Designing a minibinder for an insect Ly6 domain

An exposed patch of aromatic and aliphatic side chains poses a chemical problem: a binder must displace water from it while satisfying the polar groups nearby. Here that patch lies on the strands and loops of a UPAR/Ly6 domain-containing protein from Endopterygota.

Target sequence: MPNFTKWHFALLVITCVSFGHALECYVCTDQEGNQDKCLNTIKTCEQGQDSCLTDIRWGSRPYWTQGAKKQFYVSKRCATKKECERSQRNSMSDCTYIWYLDWQCFSCCQGDRCNYYVIVSII

Starting binder, 63 residues: DEHRAIRRIRRLLNRTERLIEQGRKDEAREALMRAQRLIYKYKANPKVHPLANRALDFMPELA

The predicted pose of the binder on its target:
């Protein structure tokens, strides 16, 4: 094989190896309940997504029939730090954890699979 | 102080669990509510995060 082809192959391998480690997060969308903590699926985040986010809501569906029990609705996903900061600021007044009130909390963290807990940090 | 609050949260969650096991749900709701108020007050402390997660597990049983 000509030296040109060997050099192209070596350059291609170096480029692939320099591709950095992408963040991994637990992911789920609007899961009813919190028994399994949304730990079944891990996604490799897209470039620019540097945070893991958890969205947990305690309440009933707005159009549900009378007498519907409150339950958890949990979402976990990849996000950006900017999305996380905005979501956390917006939830501060509504994140009560009180069993007889409807509430919603956003939790964000940085690090692979760091959104293991439903509520990780509210800083 | 935060150390005392962490211990009290744990005691309240342990009490909540015992009261649920005994079928005393009204008392369990009160104990859980007290724990959650302290959890909210000290939520910046990382030691509170596992306690907050534990407290959530009681809510479906008491709703």
């Amino acid at each position: 094989m000509p030296n040109f082809t060997k050099w192209h192959f070596a350059l291609l391998v170096i480029t692939c190896v320099s591709f950095g480690h992408a963040l991994e997060c637990y992911v789920c969308t609007d899961q009813e309940g919190n028994q399994d903590k949304c730990l079944n699926t891990i996604k490799t985040c897209e470039q620019g997504q540097d945070s893991c986010l958890t969205d947990i809501r305690w309440g009933s569906r707005p159009y549900w029939t009378q007498g519907a029990k409150k339950q958890f609705y949990v979402s976990k996903r990849c996000a950006t730090k900017k999305e996380c900061e905005r979501s956390q600021r917006n939830s501060m007044s509504d994140c009560t954890y009180i069993w007889y009130l409807d509430w919603q909390c956003f939790s964000c963290c940085q690090g692979d699979r760091c959104n293991y807990y439903v509520i990780v940090s509210i800083i | 102080d935060e150390h005392r609050a962490i211990r009290r949260i744990r005691r309240l969650l342990n009490r909540t669990e015992r009261l649920i096991e005994q079928g005393r749900k009204d008392e369990a709701r009160e104990a859980l509510m007290r724990a959650q108020r302290l959890i909210y007050k000290y939520k910046a402390n990382p030691k509170v995060h596992p306690l907050a997660n534990r407290a959530l597990d009681f809510m479906p049983e008491l709703a």

Nothing here has been made or measured; all structures and binding effects are computed predictions. Each candidate carries replacements in the binder and is compared with the parent sequence, the best design so far. Replacements carry forward only when a candidate becomes the parent.

Met59, on the binder's third helix, lies against target Trp58, Phe72, Trp99 and Trp103. What does Met59Phe do?

Result: Predicted binding is stronger, and this candidate becomes the parent. Phe59 keeps those partners and adds target Tyr97 and Ile98. A broad, rigid ring probably fills this aromatic hollow better than a flexible chain.

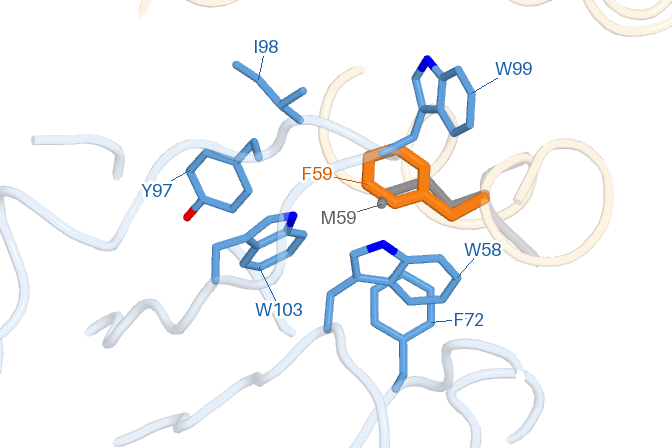
Met59Phe among target Trp58, Phe72, Trp99 and Trp103, with the old side chain gray, the new one orange and target residues blue. These views use one predicted model apiece and draw its polar contacts as dashes; the text counts only contacts that most of the models share.

Binder Asn53 rests on target Tyr117 and Ile119 and hydrogen-bonds to the backbone of Val118 and Ile119. What follows from Asn53Gln together with Phe59Met, at the aromatic hollow?

Result: The pair is predicted to weaken binding greatly, and no reliable pose emerges. The starting binder docks with Met59, so the longer amide at 53 probably shares the blame.

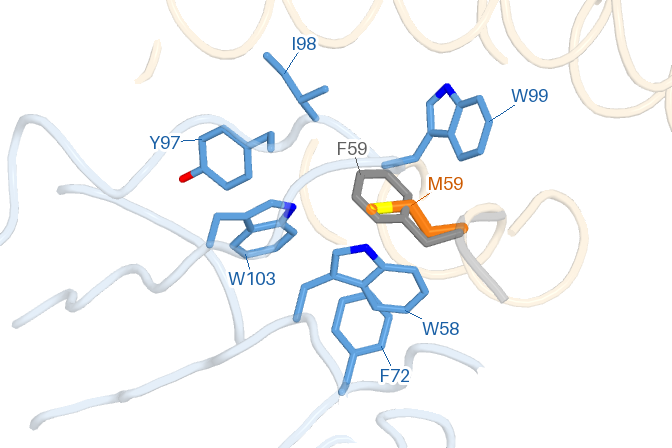
Phe59Met beside target Trp58, Phe72, Tyr97, Trp99 and Trp103.

On the third helix, Leu56 meets target Phe72, Trp103 and Ile119, while Leu62 only grazes target Trp99. How do Leu56His and Leu62Thr fare together?

Result: The candidate is far less likely to bind, by the model, which cannot place it confidently. A polar histidine may suit those greasy neighbors poorly, though the two effects cannot be separated.

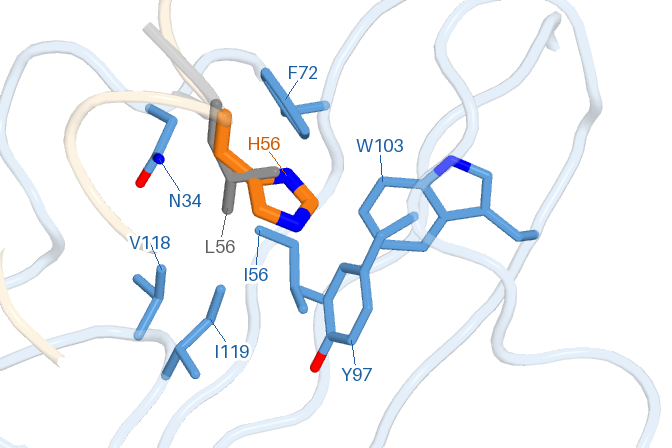
Leu56His, overlaid on the parent's pose, near target Phe72, Trp103, Val118 and Ile119.

Lys43, in a binder loop, touches target Ile122 and Ile123 and hydrogen-bonds to the latter's backbone; Phe59 occupies the hollow. What comes of Lys43Ser with Phe59Tyr?

Result: Predicted binding is stronger, and both replacements enter the parent sequence. Ser43 rests on target Ser121. Tyr59 keeps the aromatic partners, loses Ile98 and hydrogen-bonds to the target's Tyr97 backbone, as binder Gln36 gives up its own bond there. Combining ring packing with a polar anchor may help, but this comparison cannot divide the credit.

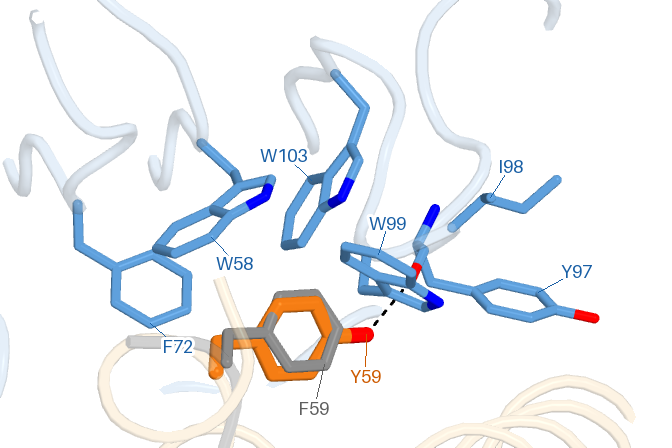
Phe59Tyr among target Trp58, Phe72, Tyr97, Trp99 and Trp103.

Arg29, on the binder's second helix, leans on target Trp99, and Pro50, on the third, on target Tyr117. Where do Arg29Leu and Pro50Phe lead?

Result: Predicted binding is much weaker. Both new residues keep the same partners, so the contacts do not explain the loss. Proline may help shape the early part of its helix.

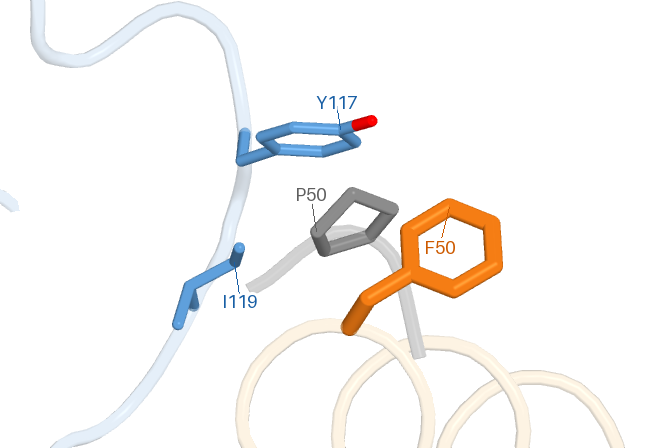
Pro50Phe beside target Tyr117 and Ile119.

Binder Arg37 skims target Tyr97, and binder Asp57 forms a salt bridge with target Lys37. What is the effect of Arg37Tyr with Asp57Glu?

Result: Together they are predicted to weaken binding sharply. Tyr37 remains peripheral, while Glu57 loses the salt bridge and merely brushes target Asn34 and Gln35. Binder Asn53 also loses its hydrogen bonds to the lysine. Glutamate keeps the charge, but its extra length may misplace it.

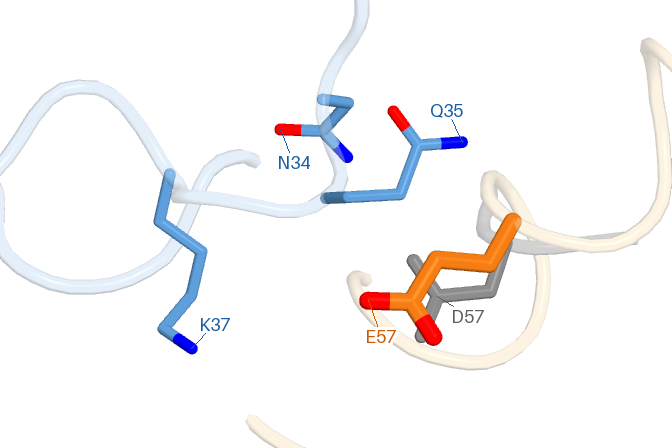
Asp57Glu near target Asn34, Gln35 and Lys37.

Tyr40, on the second helix, covers target Tyr97, Val120 and Ile122. Binder Asn53 now hydrogen-bonds to target Lys37 and the Val118 backbone, and touches Tyr117. How does the site receive Tyr40Val with Asn53Tyr?

Result: The model makes this candidate less likely to bind. Val40 misses target Val120. Tyr53 trades the earlier hydrogen bonds for ones to the target backbone at Asn34 and Gln35, and the Asp57 salt bridge disappears. Reduced packing, the rearranged polar network or both could be responsible.

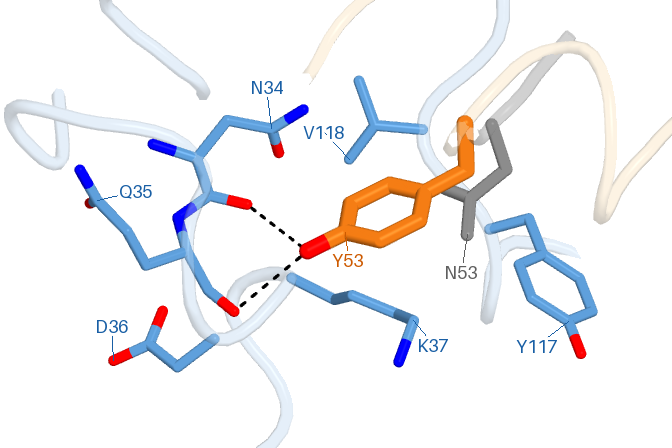
Asn53Tyr near target Asn34, Gln35, Lys37, Tyr117 and Val118.

Pro60, late in the third helix, sits against target Phe72. What happens with Pro60Arg?

Result: Predicted binding is far weaker. Arg60 leaves Phe72 and makes only glancing contact with target Gln35 and Trp58, while binder Asn53 loses its hydrogen bonds to target Lys37. A compact nonpolar ring seems to fit here better than a long, charged chain.

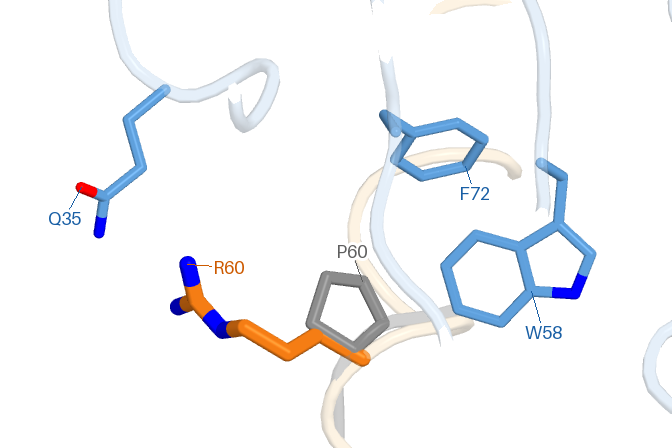
Pro60Arg near target Gln35, Trp58 and Phe72.

Binder Arg37, on the second helix, has just a faint contact with target Tyr97. What does Arg37Gln change?

Result: Predicted binding is essentially unchanged, and the parent stays. Gln37 touches the tyrosine just as lightly, suggesting that the positive charge contributes little at this edge.

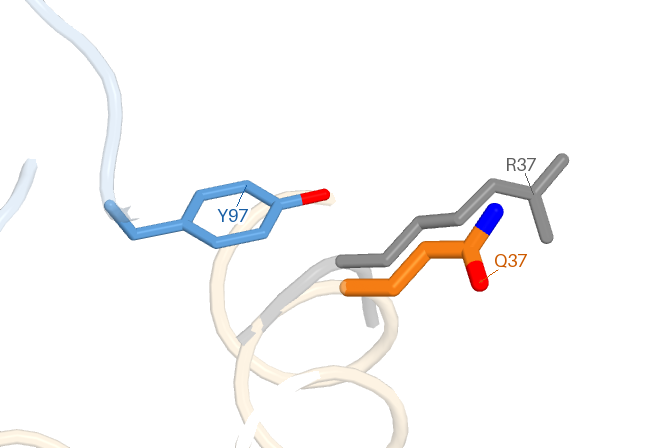
Arg37Gln beside target Tyr97.

Binder Tyr59 contacts target Trp58, Phe72, Tyr97, Trp99 and Trp103 and hydrogen-bonds to the Tyr97 backbone. How does Tyr59Leu compare?

Result: The replacement is predicted to weaken binding. Leu59 retains Trp58, Phe72 and Trp99 but loses Tyr97, Trp103 and the hydrogen bond. It is hydrophobic, yet apparently too short to span the hollow.

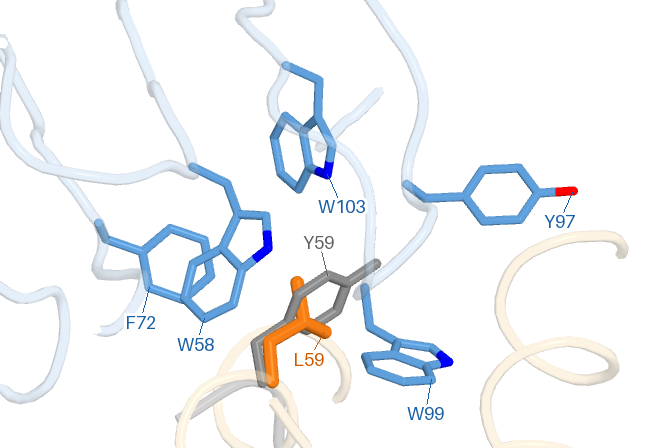
Tyr59Leu among target Trp58, Phe72, Tyr97, Trp99 and Trp103.

The same tyrosine offers the hollow both a ring and a polar tip. What is the outcome of Tyr59Glu?

Result: Binding is far less likely, by the model, and no dependable pose is found. Burying a carboxylate among aromatic rings probably costs too much hydration, and it cannot donate a hydrogen bond as the hydroxyl can.

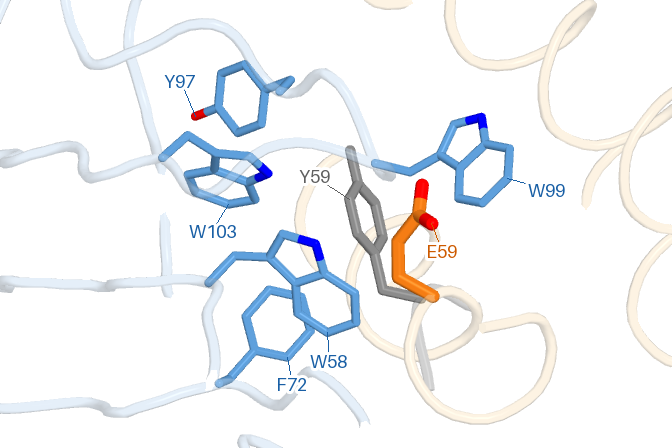
Tyr59Glu with target Trp58, Phe72, Tyr97, Trp99 and Trp103.

Met33, on the binder's second helix, nestles against target Ile98 and Trp99. What does Met33Asp bring?

Result: Predicted binding is weaker. Asp33 holds no lasting contact with the target, and binder Ser43 parts from target Ser121. A short, charged side chain seems unable to cover this nonpolar loop surface.

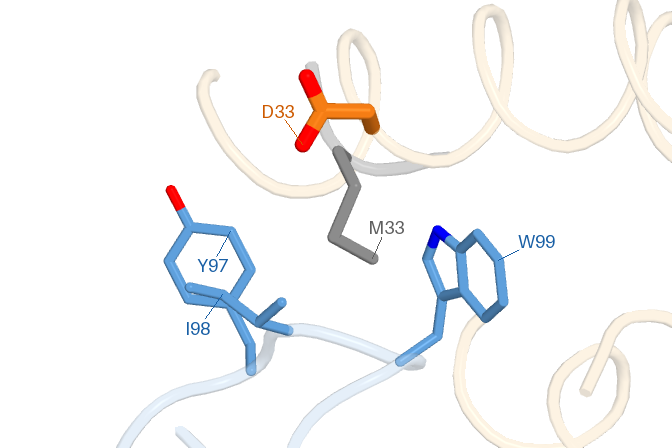
Met33Asp beside target Tyr97, Ile98 and Trp99.

In the current parent, Leu56 fits against target Phe72, Trp103 and Val118. How does the model respond to Leu56Arg?

Result: It predicts much weaker binding and settles on no trustworthy pose. A bulky charged group is probably hard to bury here. Together with the histidine candidate, this points to a need for a nonpolar side chain at 56.

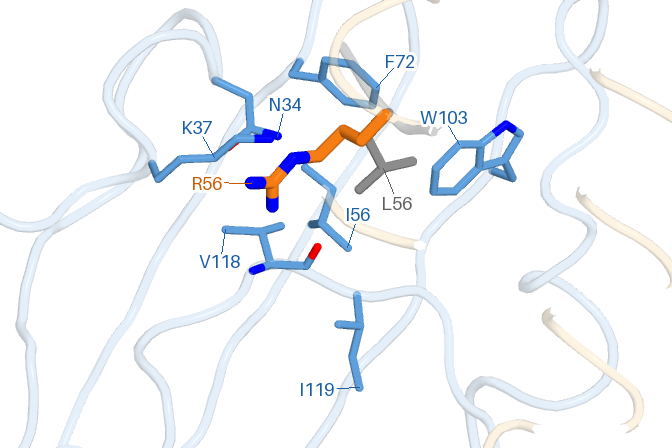
Leu56Arg, overlaid on the parent's pose, near target Phe72, Trp103, Val118 and Ile119.

Binder Asn53 links target Lys37 and the Val118 backbone through hydrogen bonds while lying against Tyr117. What results from Asn53Glu?

Result: The candidate is less likely to bind, by the model. Glu53 still touches Lys37 and Tyr117 and keeps the Val118 bond, but loses the hydrogen bonds to the lysine and forms no salt bridge with it. As every tested replacement at 53 is larger than asparagine, fit may matter more than complementary charge.

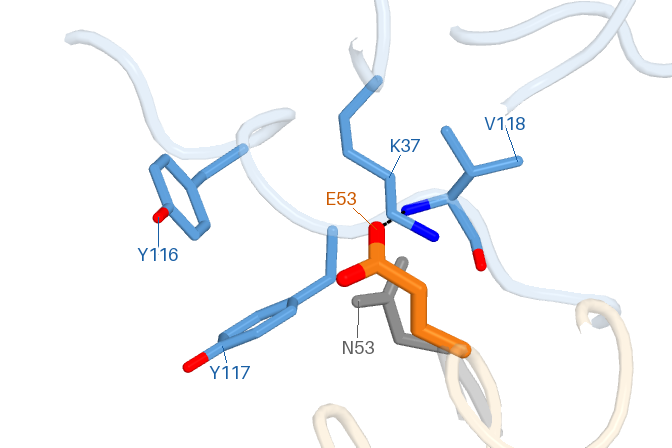
Asn53Glu near target Lys37, Tyr117 and Val118.

Binder Tyr59 has its ring in the hollow and a hydrogen bond to the target's Tyr97 backbone. What does Tyr59Phe do, with Ser43 left in place?

Result: Predicted binding is much weaker. Phe59 touches the same aromatic residues but lacks the hydrogen bond. Binder Gln36 regains its bond to that backbone, while Ser43 and His49 lose contact with target Ser121 and Tyr117, respectively. This isolates the hydroxyl as important in this parent, although the contacts do not explain why phenylalanine costs more than leucine.

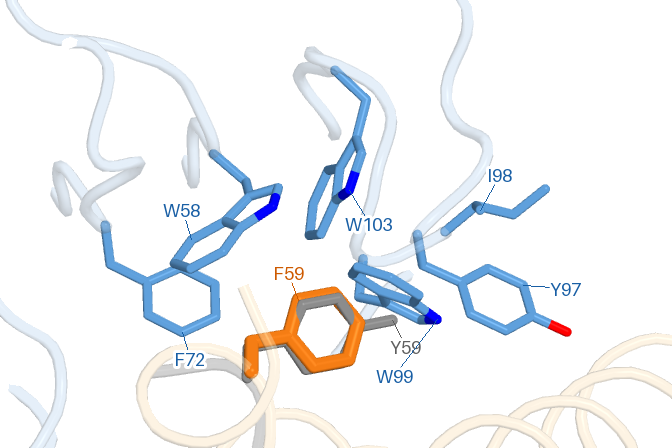
Tyr59Phe among target Trp58, Phe72, Tyr97, Trp99 and Trp103.

Binder Tyr40 spans target Tyr97, Val120 and Ile122, and Ala52, on the third helix, touches target Ile119. What do Tyr40Phe and Ala52Thr do together?

Result: The combination is predicted to weaken binding. Phe40 loses Ile122, and Thr52 meets Val120 instead of Ile119. Binder Met33, Gln36 and Ser43 also lose contacts, hinting at a shift of the helices that either replacement could cause.

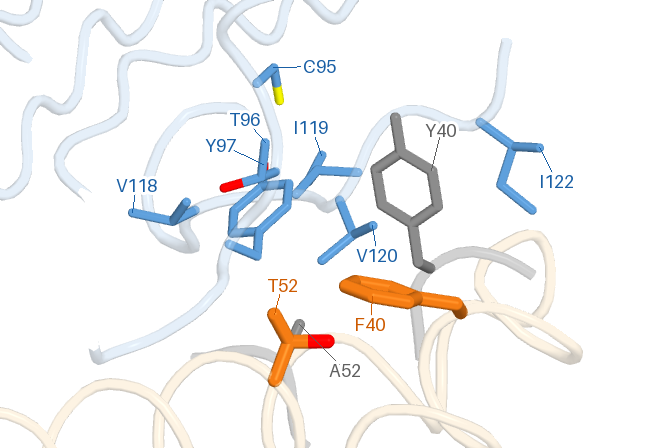
Tyr40Phe and Ala52Thr near target Tyr97, Ile119, Val120 and Ile122.

At binder position 59, tyrosine reaches across the hollow from target Trp58 to Tyr97. Where does Tyr59Ile leave the design?

Result: Predicted binding is far weaker. Ile59 touches target Trp58, Phe72, Trp99 and Trp103 but loses Tyr97 and the hydrogen bond, and binder Met33 comes away from Trp99. Like leucine, it appears to lack reach, and its branch near the backbone may also suit the helix less well.

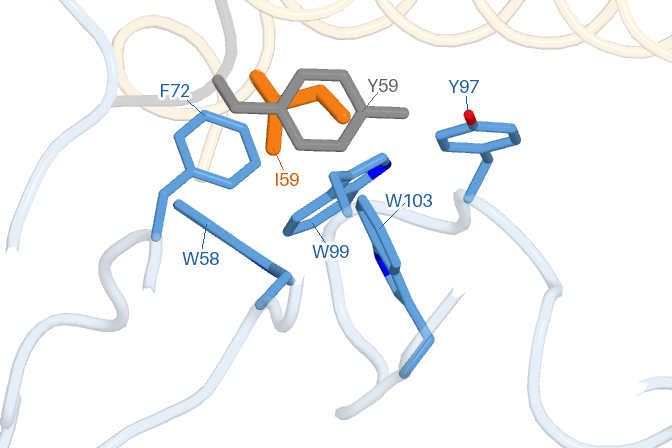
Tyr59Ile among target Trp58, Phe72, Tyr97, Trp99 and Trp103.

Binder Arg37 lies at the fringe of target Tyr97. What difference does Arg37Trp make?

Result: The candidate is about as likely to bind, by the model, so the parent is kept. Trp37 still only skims the tyrosine, and binder Ser43 loses target Ser121. This tolerance at 37 makes Asp57Glu the likelier cause of the loss in its earlier pairing with Arg37Tyr.

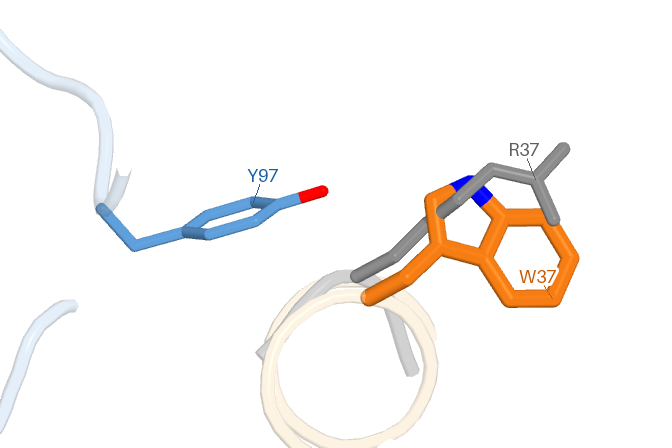
Arg37Trp beside target Tyr97.

The best design overall carries Lys43Ser and Met59Tyr, the latter reached by way of phenylalanine. Its predicted binding is far stronger than that of the starting binder, and its interface is modelled with confidence.

Final sequence: DEHRAIRRIRRLLNRTERLIEQGRKDEAREALMRAQRLIYKYSANPKVHPLANRALDFYPELA

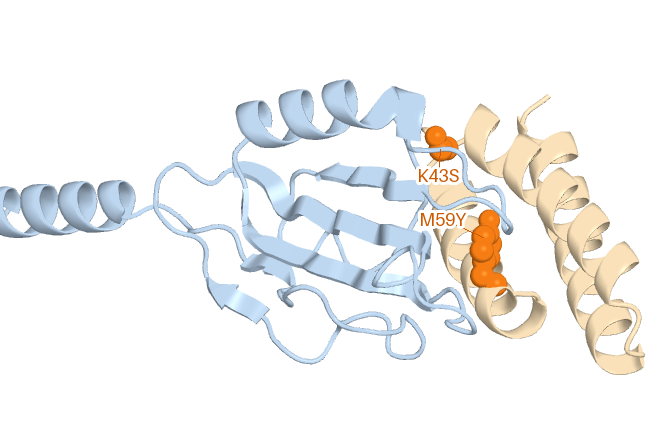
The final complex, with the target pale blue, the binder pale orange and side chains that differ from the start as orange spheres.

For this target, the predictions favor tyrosine at binder position 59, its ring among target Trp58, Phe72, Tyr97, Trp99 and Trp103 and its hydroxyl available to the Tyr97 backbone. Around it they favor nonpolar packing: Leu56 against target Phe72, Trp103 and Val118, compact Pro60 against Phe72, and Met33 over Ile98 and Trp99.

At the polar margin they favor short side chains, with binder Asn53 bonding to target Lys37 and the Val118 backbone, and Asp57 pairing with that lysine. The support for Asp57, like that for Arg29, Tyr40, Ser43, Pro50, Ala52 and Leu62, comes from paired replacements and is less certain. Binder position 37 tolerates both glutamine and tryptophan.

The predictions argue against the charges tried at binder positions 33, 56, 59 and 60, longer side chains at 53 and probably 57, and giving up either the ring or the hydroxyl at 59.